Side-chain replacements in a nanobody against a DUF2442 protein

The starting design is a nanobody (VHH) that sets all three of its CDR loops against a DUF2442 domain-containing protein from Chromatiaceae. Every structure and every effect on binding described here is computed, not measured.

Target sequence: MDWDVKEAHVLEHGCIYVKFADGLEGKVRFQPTAYRGVFAKLRDPAEFNKLMVNGYFVTWPGELDLAPDAMHEQIEQSGEWIIH

Starting nanobody: QVQLQESGGGLVQAGGSLRLSCAASGHTFGITAMGWFRQAPGKEREFVGAITNWRGRTSYADSVKDRFTISRDNAKNTVYLEMNNLKPEDTAVYYCAADTIGMSYLEYPEGYDYWGQGTQVTVSS

Structure prediction before any mutation:
Amino acid sequence: MDWDVKEAHVLEHGCIYVKFADGLEGKVRFQPTAYRGVFAKLRDPAEFNKLMVNGYFVTWPGELDLAPDAMHEQIEQSGEWIIH
Amino acid sequence: QVQLQESGGGLVQAGGSLRLSCAASGHTFGITAMGWFRQAPGKEREFVGAITNWRGRTSYADSVKDRFTISRDNAKNTVYLEMNNLKPEDTAVYYCAADTIGMSYLEYPEGYDYWGQGTQVTVSS
Repeated sequence: MDWDVKEAHVLEHGCIYVKFADGLEGKVRFQPTAYRGVFAKLRDPAEFNKLMVNGYFVTWPGELDLAPDAMHEQIEQSGEWIIH
Repeated sequence: QVQLQESGGGLVQAGGSLRLSCAASGHTFGITAMGWFRQAPGKEREFVGAITNWRGRTSYADSVKDRFTISRDNAKNTVYLEMNNLKPEDTAVYYCAADTIGMSYLEYPEGYDYWGQGTQVTVSS
């Protein structure tokens, strides 16, 4: 899939770099309001740093997944996905 | 905006099978996952299963695993719930939900921003 994530890593707390199979790259940025529900634990930098790529998508322990198609669309439009 | 319409509900005997459909219309290109939830009288809405747009990844509640199957027809913007070996405790209103946000926590109602009206499934003993 064009939006398969090939690599991702933490740039700083709340911000990650991503690169897709089609060569698109950009950033995902968490606003303070994004740390809610099951994602609230990512407010802790130690938990945020446990970021992984699970074959083709970004995830954290506990099945905290970011949808790669939504991510690709936002990055394609503006260079980053700002999650509120 | 996204509109979701469930269909296929009805009365079925225990041990029987039923197939629910959820047709999505409107701005469907933004849908990244679709889920099924159910609510019996006097109970909270509970997760049944979900499917993602990205690689058709599926998840199911333990109570329906191996009996229910979710599939997707992308050409029709429709998601199906195949329910086999139905039990009286499966009796509920079944709701279709769509996620257009992309923070995937598919087993929780809070992970979905659009909901259908529901379809009644009644399993008689």

Residues are numbered sequentially along each chain, not by an antibody scheme. Thr32 of CDR1 and Asn53 of CDR2 hydrogen-bond to target Asp69. Also in CDR2, Trp54 lies against target Tyr56 and Pro68, while Arg55 and Arg57 form salt bridges with target Asp4 and Asp65. CDR3 pairs its backbone with that of target Asp65 and Ala67, and its side chains cover a nonpolar patch at target Val38 and Phe39. Each variant is made from, and compared with, the best design so far, called the reference.

1. T32N replaces a CDR1 threonine that rests on target Ala67 and hydrogen-bonds to Asp69. The replacement is predicted to be damaging, and the reference stands. The variant cannot be placed reliably on the target, so its contacts are unknown. The longer amide side chain may fit poorly where a compact hydroxyl serves.

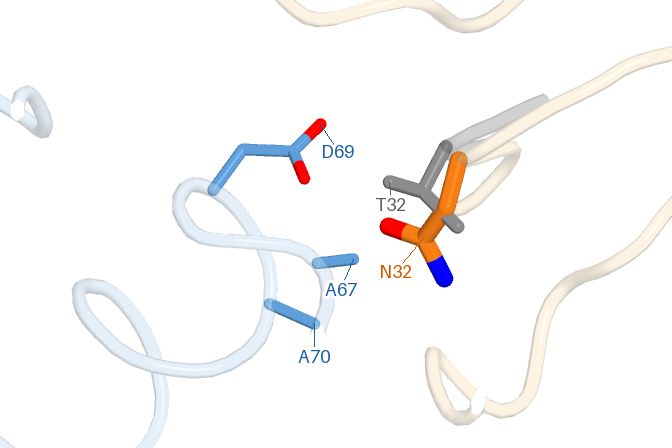
T32N is shown with the old side chain in gray, the new one in orange, and target Ala67, Asp69 and Ala70 in blue. Here and below, any dashes link polar atoms that lie close in one sampled model; the text follows the consensus of the predictions, so the two can differ.

2. W54F puts a smaller ring in place of the CDR2 tryptophan, which touches target Tyr56, Phe57, Ala67, Pro68 and Asp69. This variant is predicted to be severely damaging and is set aside. No dependable binding arrangement emerges. Phenylalanine offers less surface and no hydrogen-bond donor, which suggests that an aromatic ring alone is insufficient here.

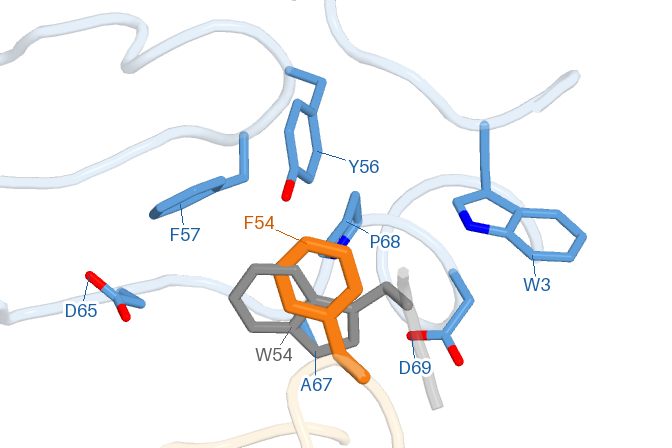
W54F is shown among target residues including Tyr56, Phe57, Pro68 and Asp69.

3. R55H alters the CDR2 arginine that pairs with target Asp4 and leans on Tyr56. The change is predicted to be tolerated, without clear gain, so arginine stays. His55 keeps the contact with target Tyr56, hydrogen-bonds to Asp4 and reaches Met1, while binder Arg57 also meets Tyr56. These contacts plausibly make up for the lost salt bridge.

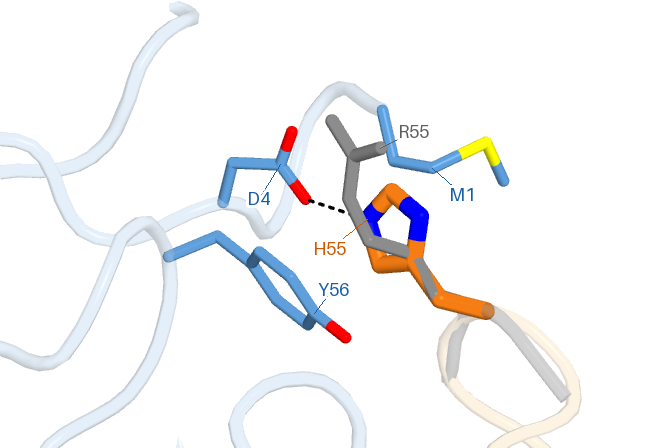
R55H is shown beside target Met1, Asp4 and Tyr56.

4. G102N adds a side chain to the CDR3 glycine whose backbone hydrogen-bonds to that of target Ala67. The predicted effect is strongly damaging, and glycine is kept. The model finds no convincing position for the nanobody. Close backbone pairing may leave no room for asparagine, or may require a conformation that glycine adopts more readily.

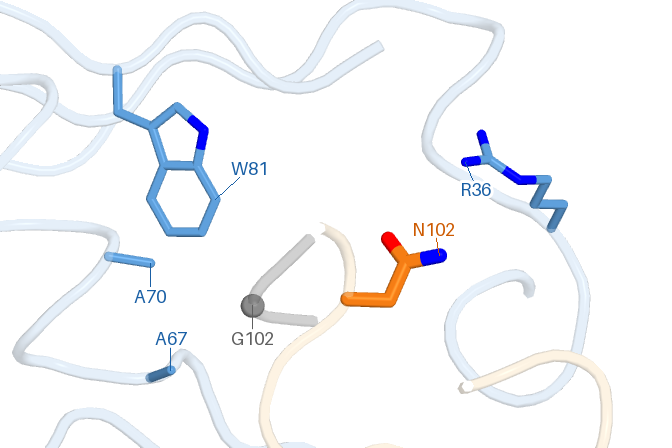
G102N is laid onto the reference pose, with target Arg36, Ala67, Ala70 and Trp81.

5. S104I exchanges a CDR3 serine that lies against target Asp65 and shares a backbone hydrogen bond with it. Predicted to be advantageous, this variant becomes the reference. Ile104 preserves both interactions and also touches target Ala67, so added nonpolar contact is the likely benefit. Elsewhere, binder Trp54 gains a hydrogen bond to target Asp4 but leaves Ala67, binder Met103 meets target Ala34, and binder Thr32 loses its bond to target Asp69.

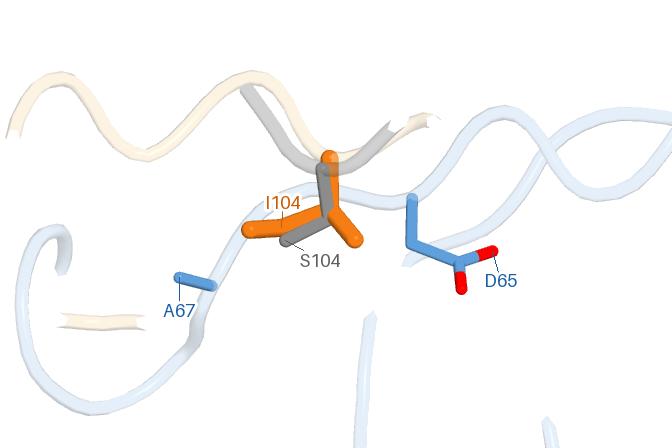
S104I is shown with target Asp65 and Ala67.

6. I31H changes a CDR1 isoleucine that only grazes target Asp69. Histidine is predicted to be damaging and is not retained. It makes equally little contact, while binder Trp54 gives up its hydrogen bond to target Asp4 and returns to Ala67. The effect may be indirect, since the contacts at position 31 do not explain it.

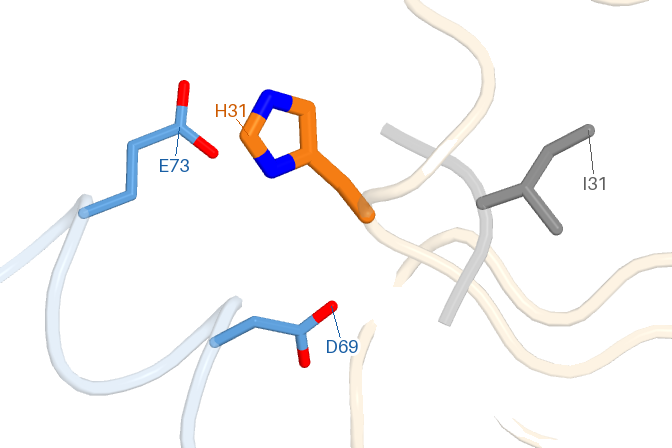
I31H is shown near target Asp69 and Glu73.

7. G102K places a long, positively charged side chain on the glycine that pairs with the backbone of target Ala67. Lysine is predicted to be highly damaging, leaving the reference unchanged. No trustworthy model of the complex results. As neutral asparagine fares similarly, crowding or backbone strain seems a likelier cause than charge.

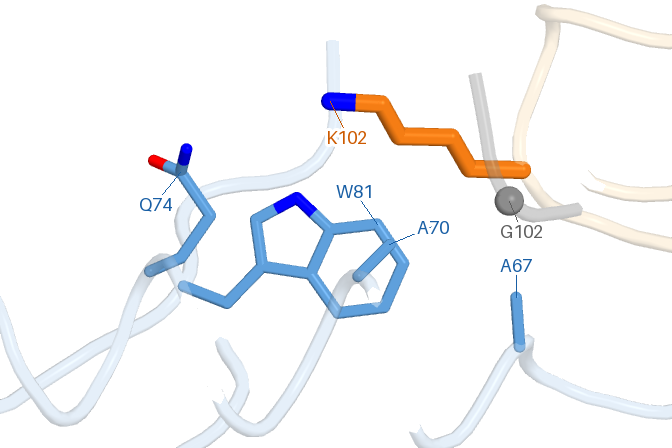
G102K is shown with target Ala67, Ala70, Gln74 and Trp81.

8. G102M tries a flexible, nonpolar residue at the same backbone contact with target Ala67. This too is predicted to be severely damaging and is dropped. The nanobody's placement is again uncertain, suggesting that removing polarity does not make a side chain acceptable here.

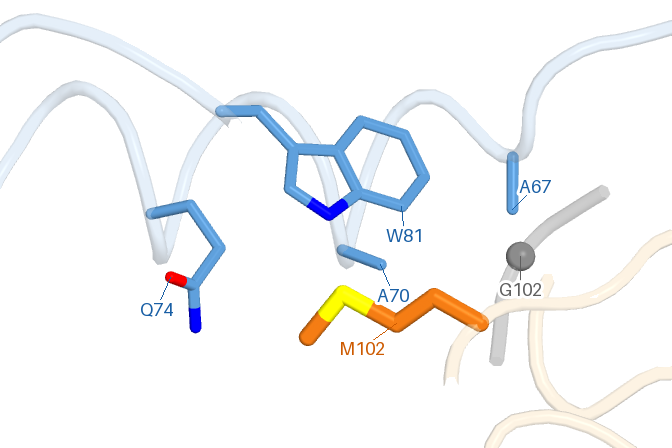
G102M is shown beside target Ala67, Ala70, Gln74 and Trp81.

9. G102W substitutes a broad aromatic ring system at the glycine opposite target Ala67. The prediction is strongly damaging, and Gly102 remains. With no reliable complex for amide, charged, aliphatic or aromatic side chains, the simplest inference is that the site depends on glycine's small size or backbone freedom.

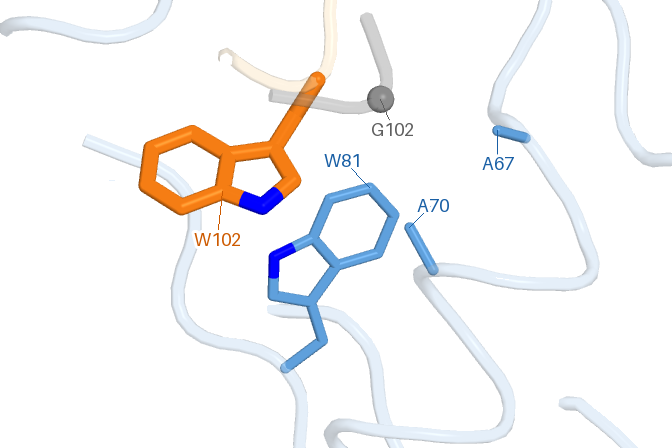
G102W is laid onto the reference pose, with target Ala67, Ala70 and Trp81.

10. N53D converts the CDR2 amide that hydrogen-bonds to target Asp69 into a carboxylate. The replacement is predicted to be damaging, so asparagine stays. Asp53 has nearly the same shape but brings a negative charge close to target Asp69, probably turning attraction into repulsion. Binder Trp54 also loses its bond to target Asp4, and binder Tyr105 its contact with target Glu63.

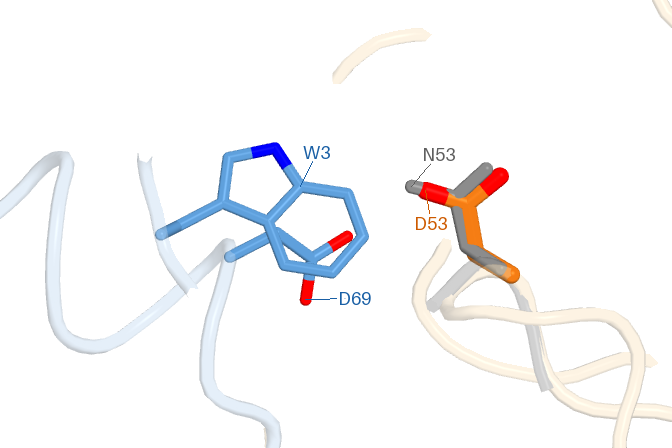
N53D is shown with target Trp3 and Asp69.

11. G111M replaces a CDR3 glycine that has no consistent contact with the target. Methionine is predicted to be advantageous here and joins Ile104 in the reference. Met111 settles against target Phe39, although binder Met103 no longer touches target Ala34. The gain probably comes from covering more of the nonpolar patch, as a flexible thioether side chain fits well against an aromatic ring.

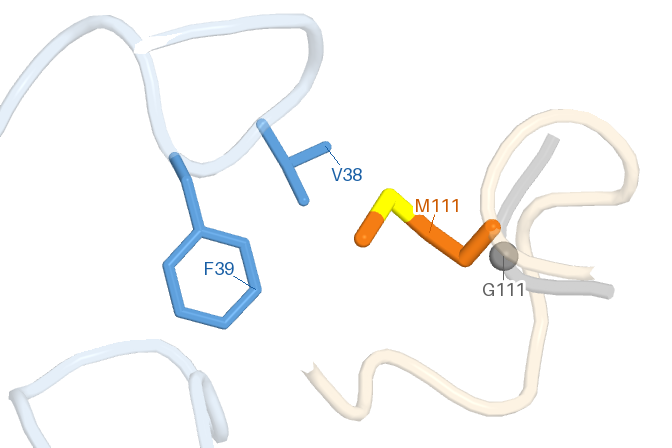
G111M is shown beside target Val38 and Phe39.

12. R57Y changes the CDR2 arginine that lies along target Phe57 in the reference. Tyrosine is predicted to be very damaging and is not carried forward. The complex is too uncertain for contacts to be assigned. Arginine also pairs with target Asp65 in the starting design, so its charge and flexible reach may both matter on this acidic surface.

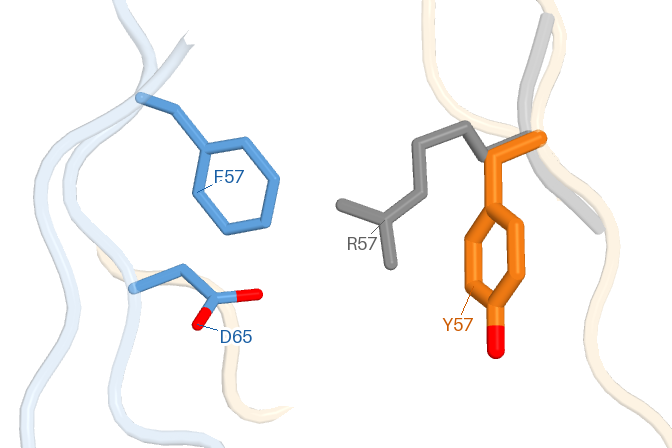
R57Y is laid onto the reference pose, with target Phe57 and Asp65.

13. T32S removes a methyl group from the CDR1 threonine, which now simply rests on target Ala67. Serine is predicted to be tolerated, with no real difference, and the reference keeps threonine. Ser32 trades that contact for a hydrogen bond to target Asp69. Taken with T32N, this suggests a preference for a small residue bearing a hydroxyl.

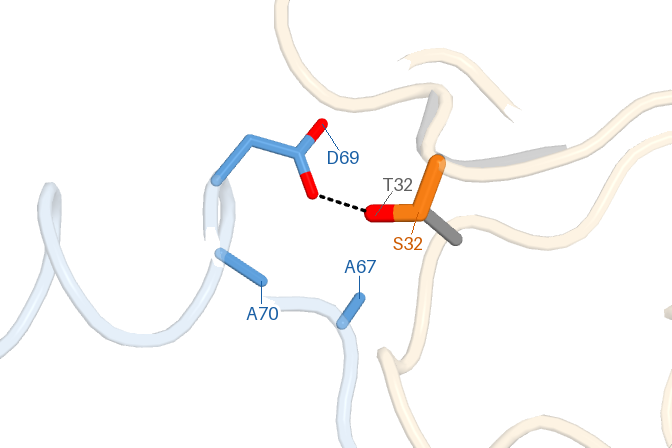
T32S is shown with target Ala67, Asp69 and Ala70.

14. W54Y puts a phenol ring in place of the CDR2 indole, which in the reference touches target Trp3, Tyr56 and Pro68. The variant is predicted to be strongly advantageous and becomes the reference. Tyr54 keeps those contacts, adds target Asp4 and Asp69, and hydrogen-bonds to the backbone of Trp3 and Asp4 as well as to the Asp4 side chain. Binder Met111 also reaches target Val38. The contrast with phenylalanine points to the hydroxyl as the decisive group, although that replacement was made in an earlier reference.

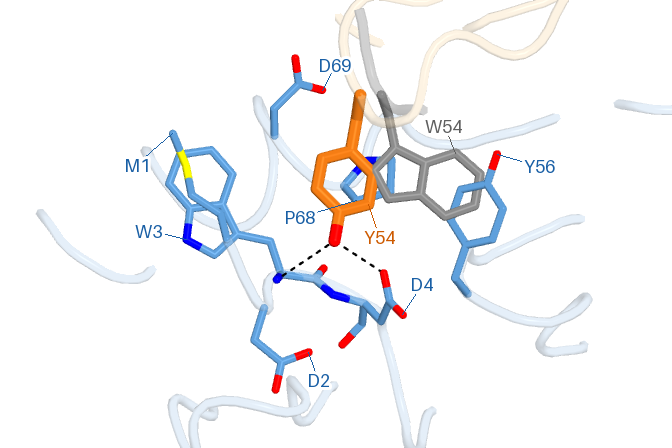
W54Y is shown among target residues including Trp3, Asp4, Tyr56, Pro68 and Asp69.

15. Y105A removes the ring of a CDR3 tyrosine that contacts target Val38, Glu63 and Leu64. Alanine is predicted to be advantageous and is carried forward. Ala105 only brushes those residues and target Phe39, while binder Met103 gains contact with target Arg36. The contacts do not readily explain the gain, though losing a bulky ring may let the loop sit more comfortably.

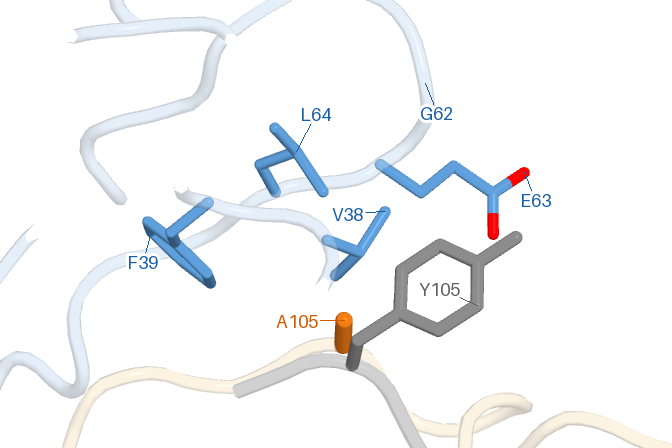
Y105A is shown with target Val38, Phe39, Gly62, Glu63 and Leu64.

16. Y108H introduces a smaller, more polar ring where a CDR3 tyrosine lies on target Val38. The predicted effect is neutral, and tyrosine stays. His108 still covers Val38, so either ring appears adequate. Binder Glu110 gains contact with target Gly37 and a hydrogen bond to the Val38 backbone, without evident net benefit.

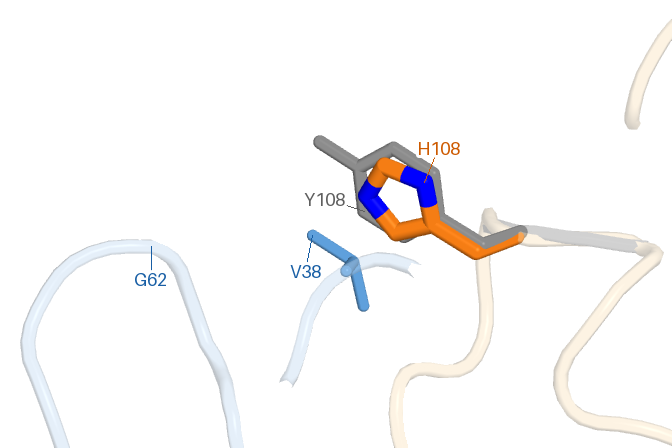
Y108H is shown near target Val38 and Gly62.

17. E107H replaces a CDR3 glutamate whose negative charge sits close to that of target Glu63. Histidine is predicted to be tolerated but no better, so the reference holds. His107 makes scant contact with Glu63. The like charges may cost little, perhaps because water screens them.

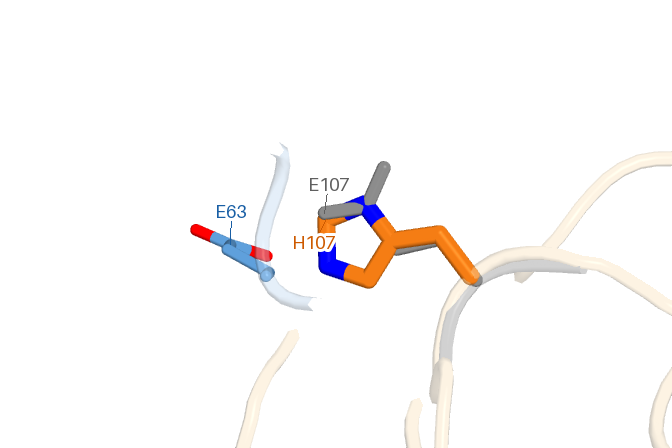
E107H is shown beside target Glu63.

The best design overall is variant 15, which carries S104I, G111M, W54Y and Y105A. Together these replacements are predicted to be strongly advantageous over the starting design, and the interface is modelled with confidence.

Final nanobody: QVQLQESGGGLVQAGGSLRLSCAASGHTFGITAMGWFRQAPGKEREFVGAITNYRGRTSYADSVKDRFTISRDNAKNTVYLEMNNLKPEDTAVYYCAADTIGMIALEYPEMYDYWGQGTQVTVSS

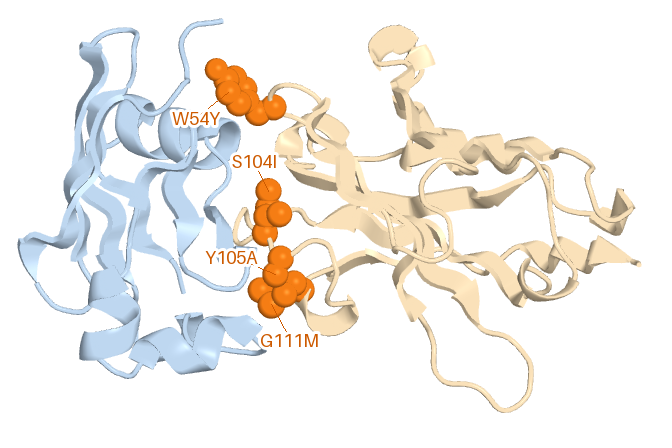
The whole final complex is shown with the target in pale blue, the binder in pale orange, and the side chains that differ from the start as orange spheres.

The predictions favor a binder that holds this target through CDR2 and CDR3. In CDR2, position 54 does best with tyrosine, which combines ring contact with hydrogen bonds to the target's N-terminal segment. Around it, the acidic surface suits a neutral amide at 53 and arginine at 57, with arginine or histidine at 55. In CDR1, threonine or serine serves at 32.

In CDR3, the predictions favor backbone pairing with target Ala67 and Asp65, through glycine at 102 and nonpolar isoleucine at 104. The patch at target Val38 and Phe39 suits methionine at 111, alongside the unvaried Met103, with a ring at 108 and a small residue at 105. They disfavor every replacement tried for Gly102, a negative charge at 53, phenylalanine at 54, tyrosine at 57, asparagine at 32 and histidine at 31.